# Antibody variants against the NrdR ATP-cone domain

The target is the ATP-cone domain of the transcriptional repressor NrdR from Kosmotoga olearia.

Target sequence: IFVVKKGGQRERFDRNKVLNGILKACEKRPVSIEEIENMSSEIEQEVLRSGKAEISSKEIGEMVMEKLKRKDRVAYVRFASVYKEFRDLDH

Starting antibody Fv, numbered sequentially along each chain: VH: QVQLVQSGAEVKKPGSSVKVSCKASGYTFFTYVISWVRQAPGQGLEYLGYIFLEYGLANYNDKFKGRVTITADKSTSTAYMELSSLRSEDTAVYYCARIIFRPGRPDEDVWGQGTMVTVSS VL: DVVMTQSPLSLPVTLGQPASISCRSSQSLLYSESNLSLYWFQQRPGQSPRRLIYKASNRDSGVPDRFSGSGSGTDFTLKISRVEAEDVGVYYCMQRRQSMETFGQGTKLEIK

All structures and outcomes here are computed predictions, not laboratory measurements.

1. What does heavy-chain Y55W, in CDR-H2, do to the starting design? The larger ring is predicted to weaken binding. Neither antibody is placed reliably on the target, so contacts cannot tell us why.

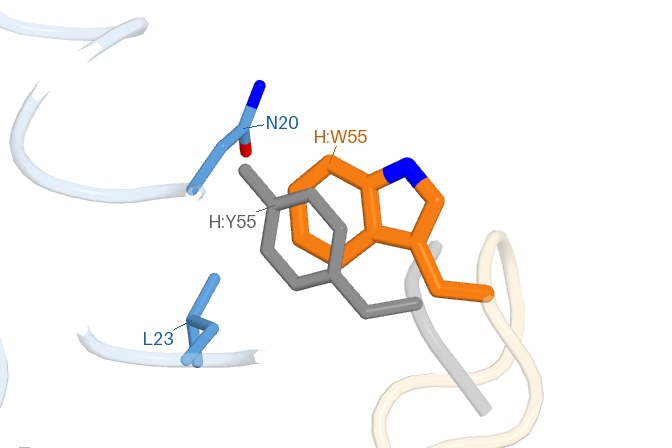
Heavy-chain Y55W near target N20 and L23, with the old side chain (gray) overlaid on the new pose, the new one orange and the target blue. Throughout, dashed lines are the polar contacts of just the one model drawn; the description keeps to bonds found in a majority of the models.

2. What about heavy-chain L57V in CDR-H2, with light-chain R97F and Q98T in CDR-L3? Predicted binding is about the same. The pose is still uncertain, and the start remains the best design so far.

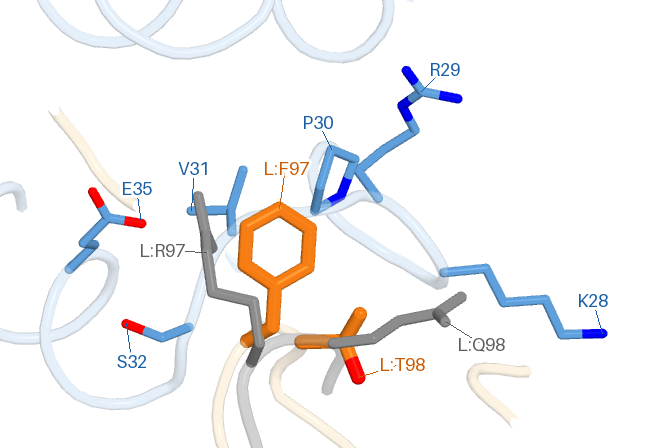
Light-chain R97F and Q98T beside target K28 to S32 and E35.

3. How do heavy-chain L57V and light-chain Q98T fare with light-chain E33D, in CDR-L1? They are predicted to strengthen binding, and all three are kept. A defined pose appears, with heavy-chain V57 against target helix residues N16, L19 and N20. Light-chain T98 only grazes the target's R29 to S32 loop, and D33 makes no lasting contact. No single mutation can take the credit.

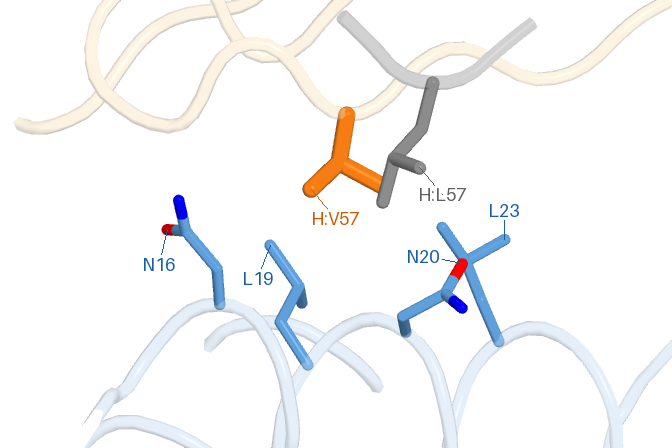
Heavy-chain L57V beside target N16, L19, N20 and L23.

4. What if heavy-chain T31Y, in CDR-H1, joins light-chain R96Y and S99F, in CDR-L3? This design is predicted to bind far more weakly. Heavy-chain T31 had hydrogen-bonded to target E37, while light-chain R96 brushed target S32 and light-chain S99 shared a backbone hydrogen bond with target V31. The pose is now unreliable, perhaps because the rings crowd the interface.

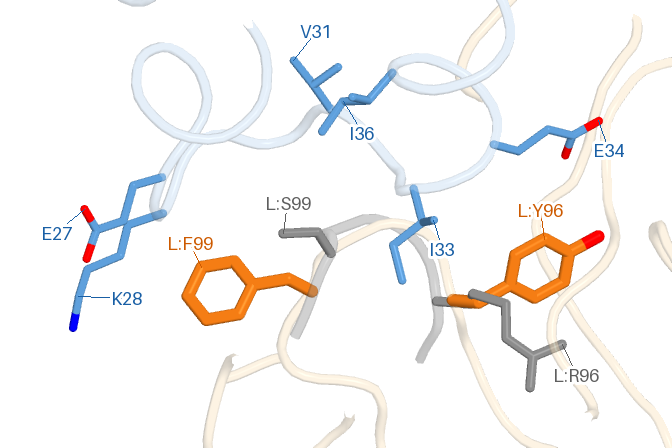
Light-chain S99F and R96Y near target K28, V31, I33 and E34.

5. What follows from heavy-chain Y50I, in CDR-H2, with light-chain R97Y and T98D? They are predicted to diminish binding sharply, and no clear pose remains. Heavy-chain Y50 had rested on target I33, light-chain R97 had formed a salt bridge with target E35, and light-chain T98 had skimmed the target loop. Any of the changes could be responsible.

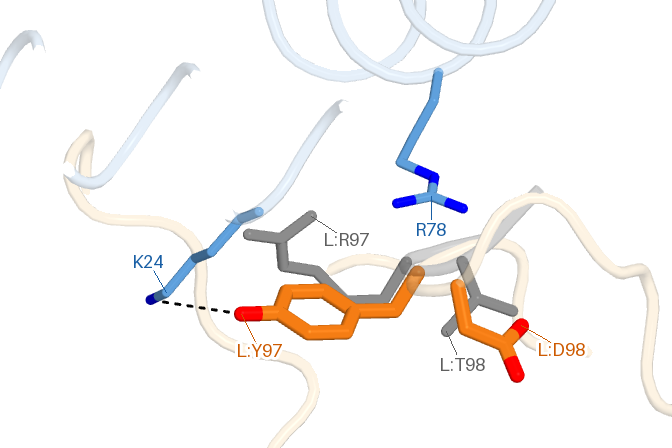
Light-chain R97Y and T98D near target K24 and R78, with the old antibody overlaid on the new pose.

6. How about heavy-chain T31S with light-chain Y31D and S99M? The combination is predicted to weaken binding. Heavy-chain S31 lets go of target E37, and light-chain D31 replaces a ring lying on target E35 with a negative charge that E34 and E35 may repel. Light-chain M99 reaches target S32, I33 and I36, but the pose shifts and heavy-chain Y50 and F52 both leave I33.

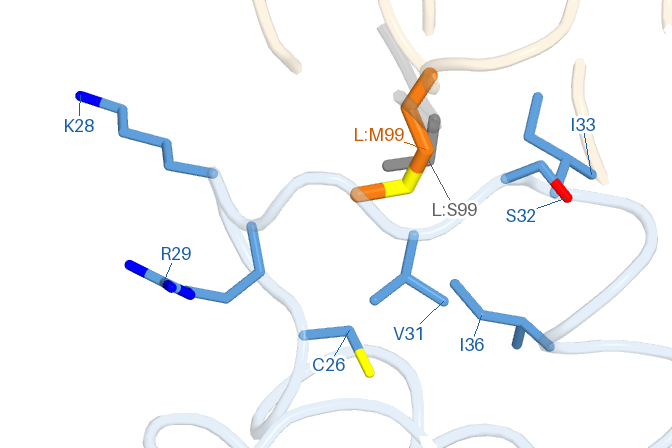
Light-chain S99M near target V31, S32, I33 and I36.

7. What does heavy-chain Y55I do? Predicted binding hardly changes, so tyrosine stays. Isoleucine gives up the hydrogen bonds to target R15 and N16 but lies against N16, L19 and N20. New hydrogen bonds elsewhere, including one from heavy-chain T31 to target R15, may compensate.

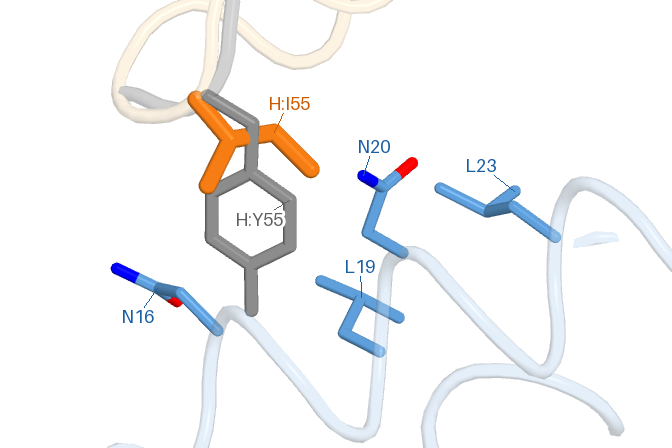
Heavy-chain Y55I near target N16, L19 and N20, with the old antibody overlaid on the new pose.

8. What happens with light-chain R97I alone? It is predicted to boost binding greatly and is carried forward. Arginine's salt bridge to target E35 and hydrogen bonds to the P30 and S32 backbone give way to nonpolar contact with P30. Light-chain Y31 also settles on target V31, and heavy-chain Y55 on target E37. A compact hydrophobic side chain probably suits the proline ring better than a long, charged one.

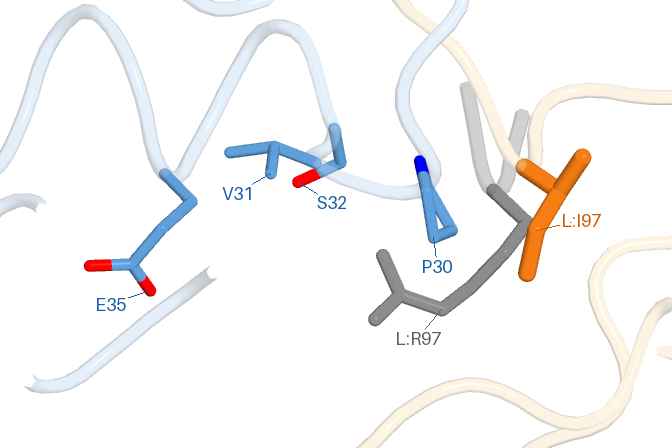
Light-chain R97I beside target P30, V31, S32 and E35.

9. How does heavy-chain N59W, in CDR-H2, compare with the best design so far? It is predicted to bind more weakly. Tryptophan presses on target L23, which asparagine only brushed, but light-chain I97 loses target P30 and heavy-chain T31 loses target E37. The local gain seems to cost a better fit elsewhere.

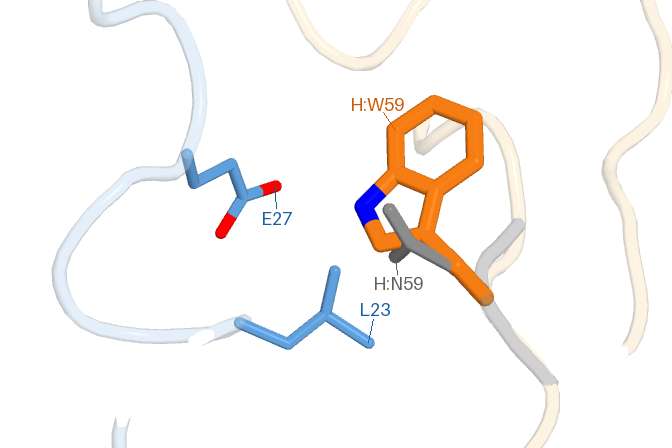
Heavy-chain N59W beside target L23 and E27.

10. What if heavy-chain V33Y, in CDR-H1, comes with heavy-chain Y50L and light-chain S99F? These mutations are predicted to weaken binding severely, leaving the pose uncertain. All three original residues met target I33, the valine only lightly, so reshaping them together may spoil the fit around that hydrophobic side chain.

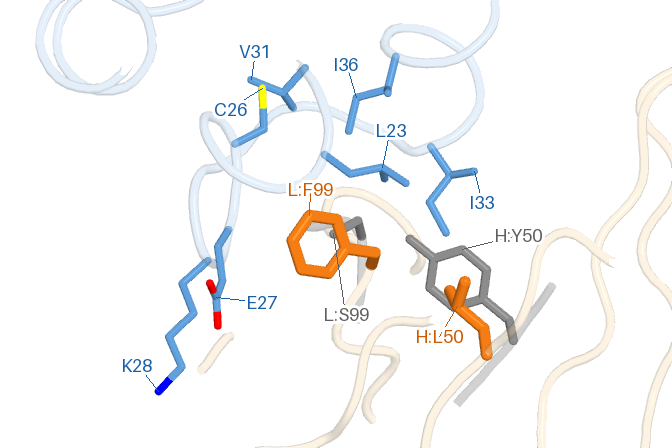
Light-chain S99F and heavy-chain Y50L near target L23, V31, I33 and I36.

11. What does heavy-chain Y55I do now that light-chain I97 is present? This time it is predicted to diminish binding greatly. Here tyrosine spans target R15, N16, L19, E37 and S40 and hydrogen-bonds to S40, whereas isoleucine yields no dependable pose. The tyrosine appears to carry more of the interface than in design 7, so a mutation's effect can depend on its background.

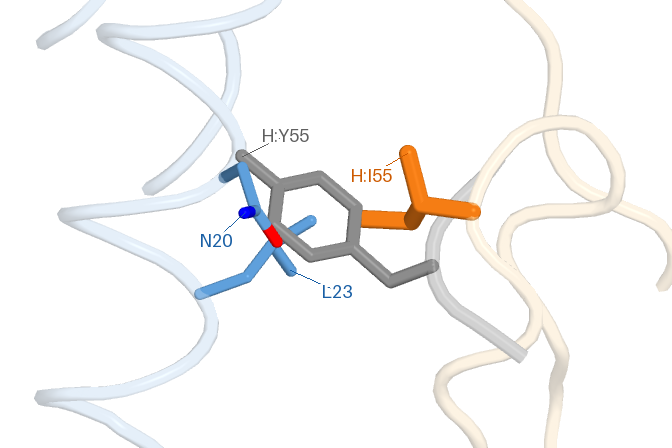
Heavy-chain Y55I near target N20 and L23, with the old antibody overlaid on the new pose.

12. And heavy-chain T31Y by itself? The design is predicted to bind more weakly. Threonine sat against target E37, while tyrosine finds no stable partner, so the extra bulk apparently removes a contact and supplies nothing in return.

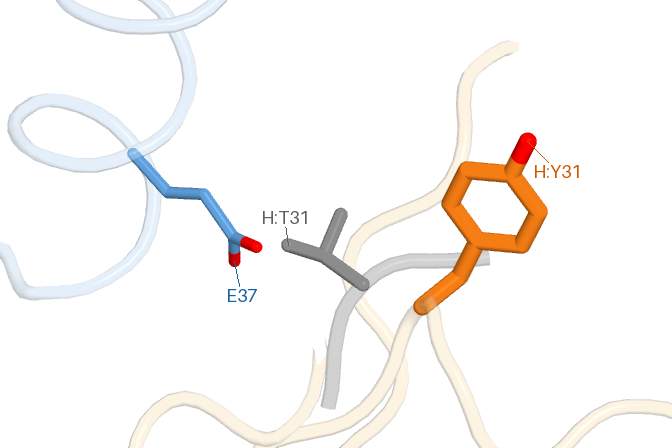
Heavy-chain T31Y beside target E37.

13. What comes of heavy-chain Y32G and V33T in CDR-H1, with E54R in CDR-H2? This design is predicted to bind more tightly and becomes the best design so far. Where Y32 had no steady partner, the G32 backbone hydrogen-bonds to target E37. T33, like valine, just grazes target I33. R54 exchanges a salt bridge with target R15 for one with target E44, keeping its backbone hydrogen bond to R15 and lying against it despite their shared charge. Either new polar contact could explain the gain.

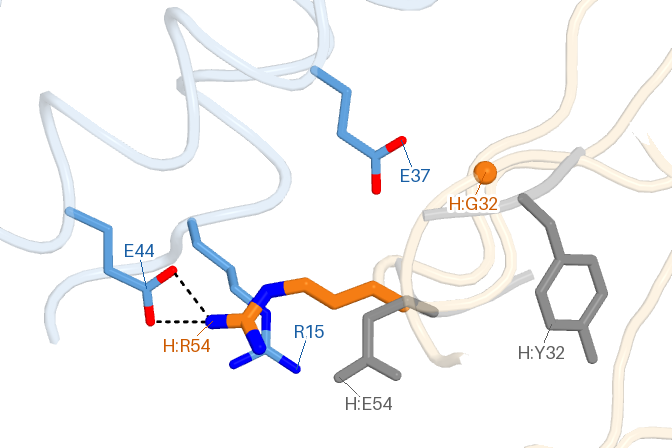
Heavy-chain E54R and Y32G with target R15, E37 and E44.

14. How does heavy-chain Y55H fare? Predicted binding is essentially level, and tyrosine is retained. Histidine keeps the contacts with target R15, N16 and L19 but drops those with E37, S40 and S41. A ring of modest size on the first patch may be enough.

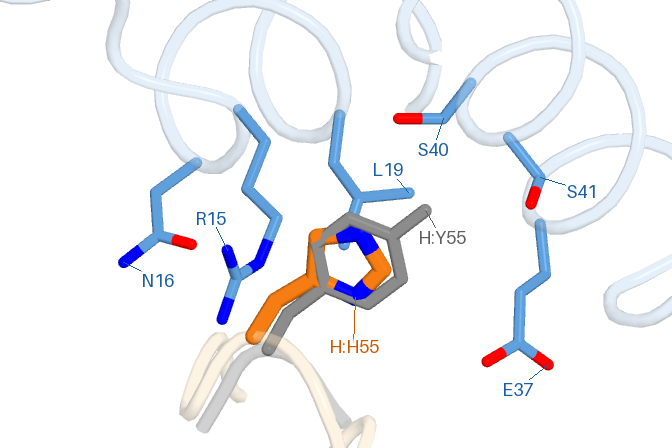
Heavy-chain Y55H among target R15, N16, L19, E37, S40 and S41.

15. What about heavy-chain R54K with light-chain Y31D and I97L? They leave predicted binding much as it was and are not kept. Lysine preserves the salt bridge to target E44, and leucine still covers target P30. Light-chain D31 loses tyrosine's contacts with target V31 and S32 and sits near the like-charged E35, a cost that new backbone hydrogen bonds from CDR-L3 may offset.

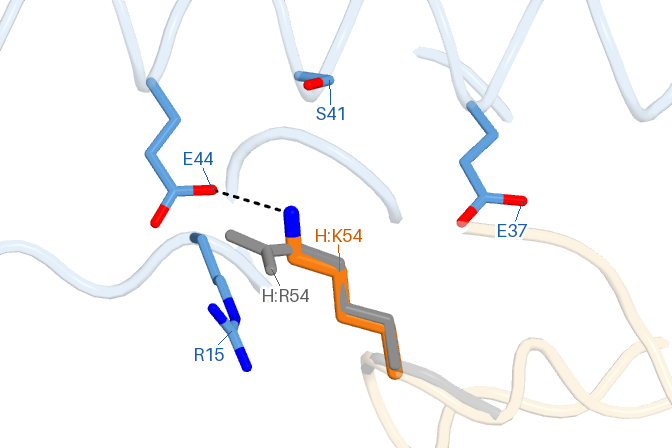
Heavy-chain R54K with target R15, E37, S41 and E44.

16. What is the effect of heavy-chain F52I, in CDR-H2? It is predicted to weaken binding. Phenylalanine bridges two target helices, touching L19 and L23 on one and I33 and E37 on the other. Isoleucine misses L23, as heavy-chain N59 now does too, and heavy-chain G32 loses its bond to target E37. The broad ring probably fills this largely hydrophobic patch better.

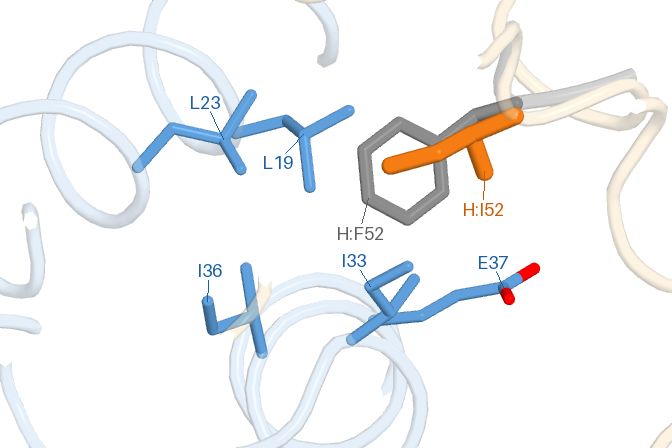
Heavy-chain F52I among target L19, L23, I33, I36 and E37.

17. What if heavy-chain R54K and light-chain Y31D come with heavy-chain F101Y, in CDR-H3? Predicted binding is about unchanged, and none is adopted. K54 again pairs with target E44, and Y101 rests on target E34 as phenylalanine did. D31 loses hold of the target loop, perhaps balanced by new hydrogen bonds from light-chain S32 to target E35 and from light-chain S99 to target V31.

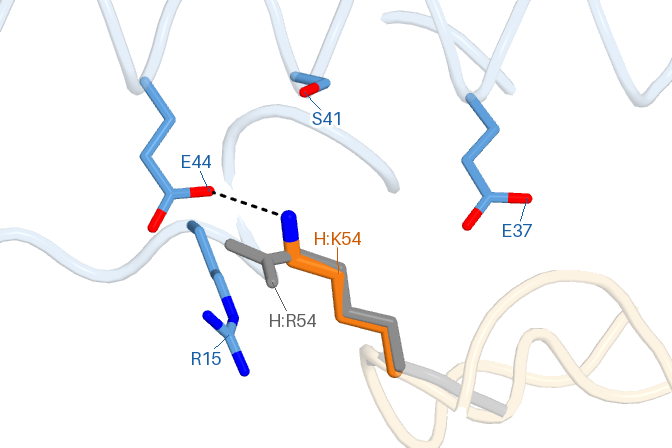
Heavy-chain R54K beside target R15, E37, S41 and E44.

Design 13 is the best overall and is predicted to bind far more tightly than the start, with a confidently modelled interface. It carries heavy-chain Y32G, V33T, E54R and L57V, and light-chain E33D, R97I and Q98T.

Final sequence: VH: QVQLVQSGAEVKKPGSSVKVSCKASGYTFFTGTISWVRQAPGQGLEYLGYIFLRYGVANYNDKFKGRVTITADKSTSTAYMELSSLRSEDTAVYYCARIIFRPGRPDEDVWGQGTMVTVSS VL: DVVMTQSPLSLPVTLGQPASISCRSSQSLLYSDSNLSLYWFQQRPGQSPRRLIYKASNRDSGVPDRFSGSGSGTDFTLKISRVEAEDVGVYYCMQRITSMETFGQGTKLEIK

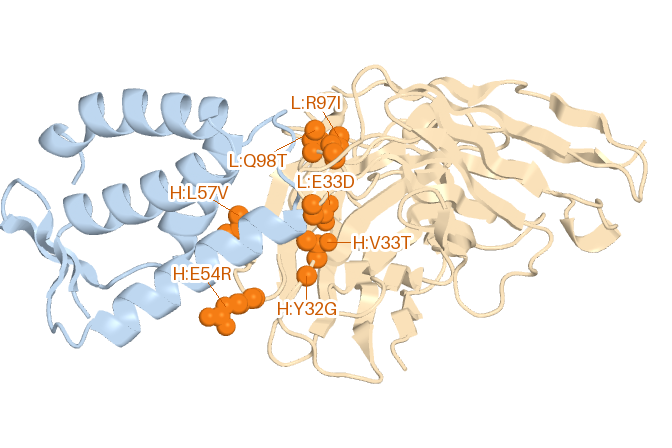
The final complex, with the target pale blue, the antibody pale orange and side chains that differ from the start as orange spheres.

The predictions favor an interface centred on heavy-chain CDR-H2. Aromatic Y50 meets target I33, F52 spans target L19, L23 and I33, and V57 sits by target N16 and N20. Heavy-chain position 55 suits tyrosine or histidine against target R15, N16 and L19, while arginine or lysine at 54 reaches target E44. Nearby, the heavy-chain G32 backbone bonds to target E37, and phenylalanine or tyrosine at 101 covers target E34. On the light chain, the clearest preference is an aliphatic side chain at 97 against target P30.

The predictions disfavor large rings at heavy-chain 31 and 59, tryptophan at 55, and isoleucine at 52 or, once light-chain I97 is present, at 55. They also suggest caution with added bulk around target I33 and with acidic residues near target E34 and E35, though that evidence comes only from combined mutations and is mixed for the acids.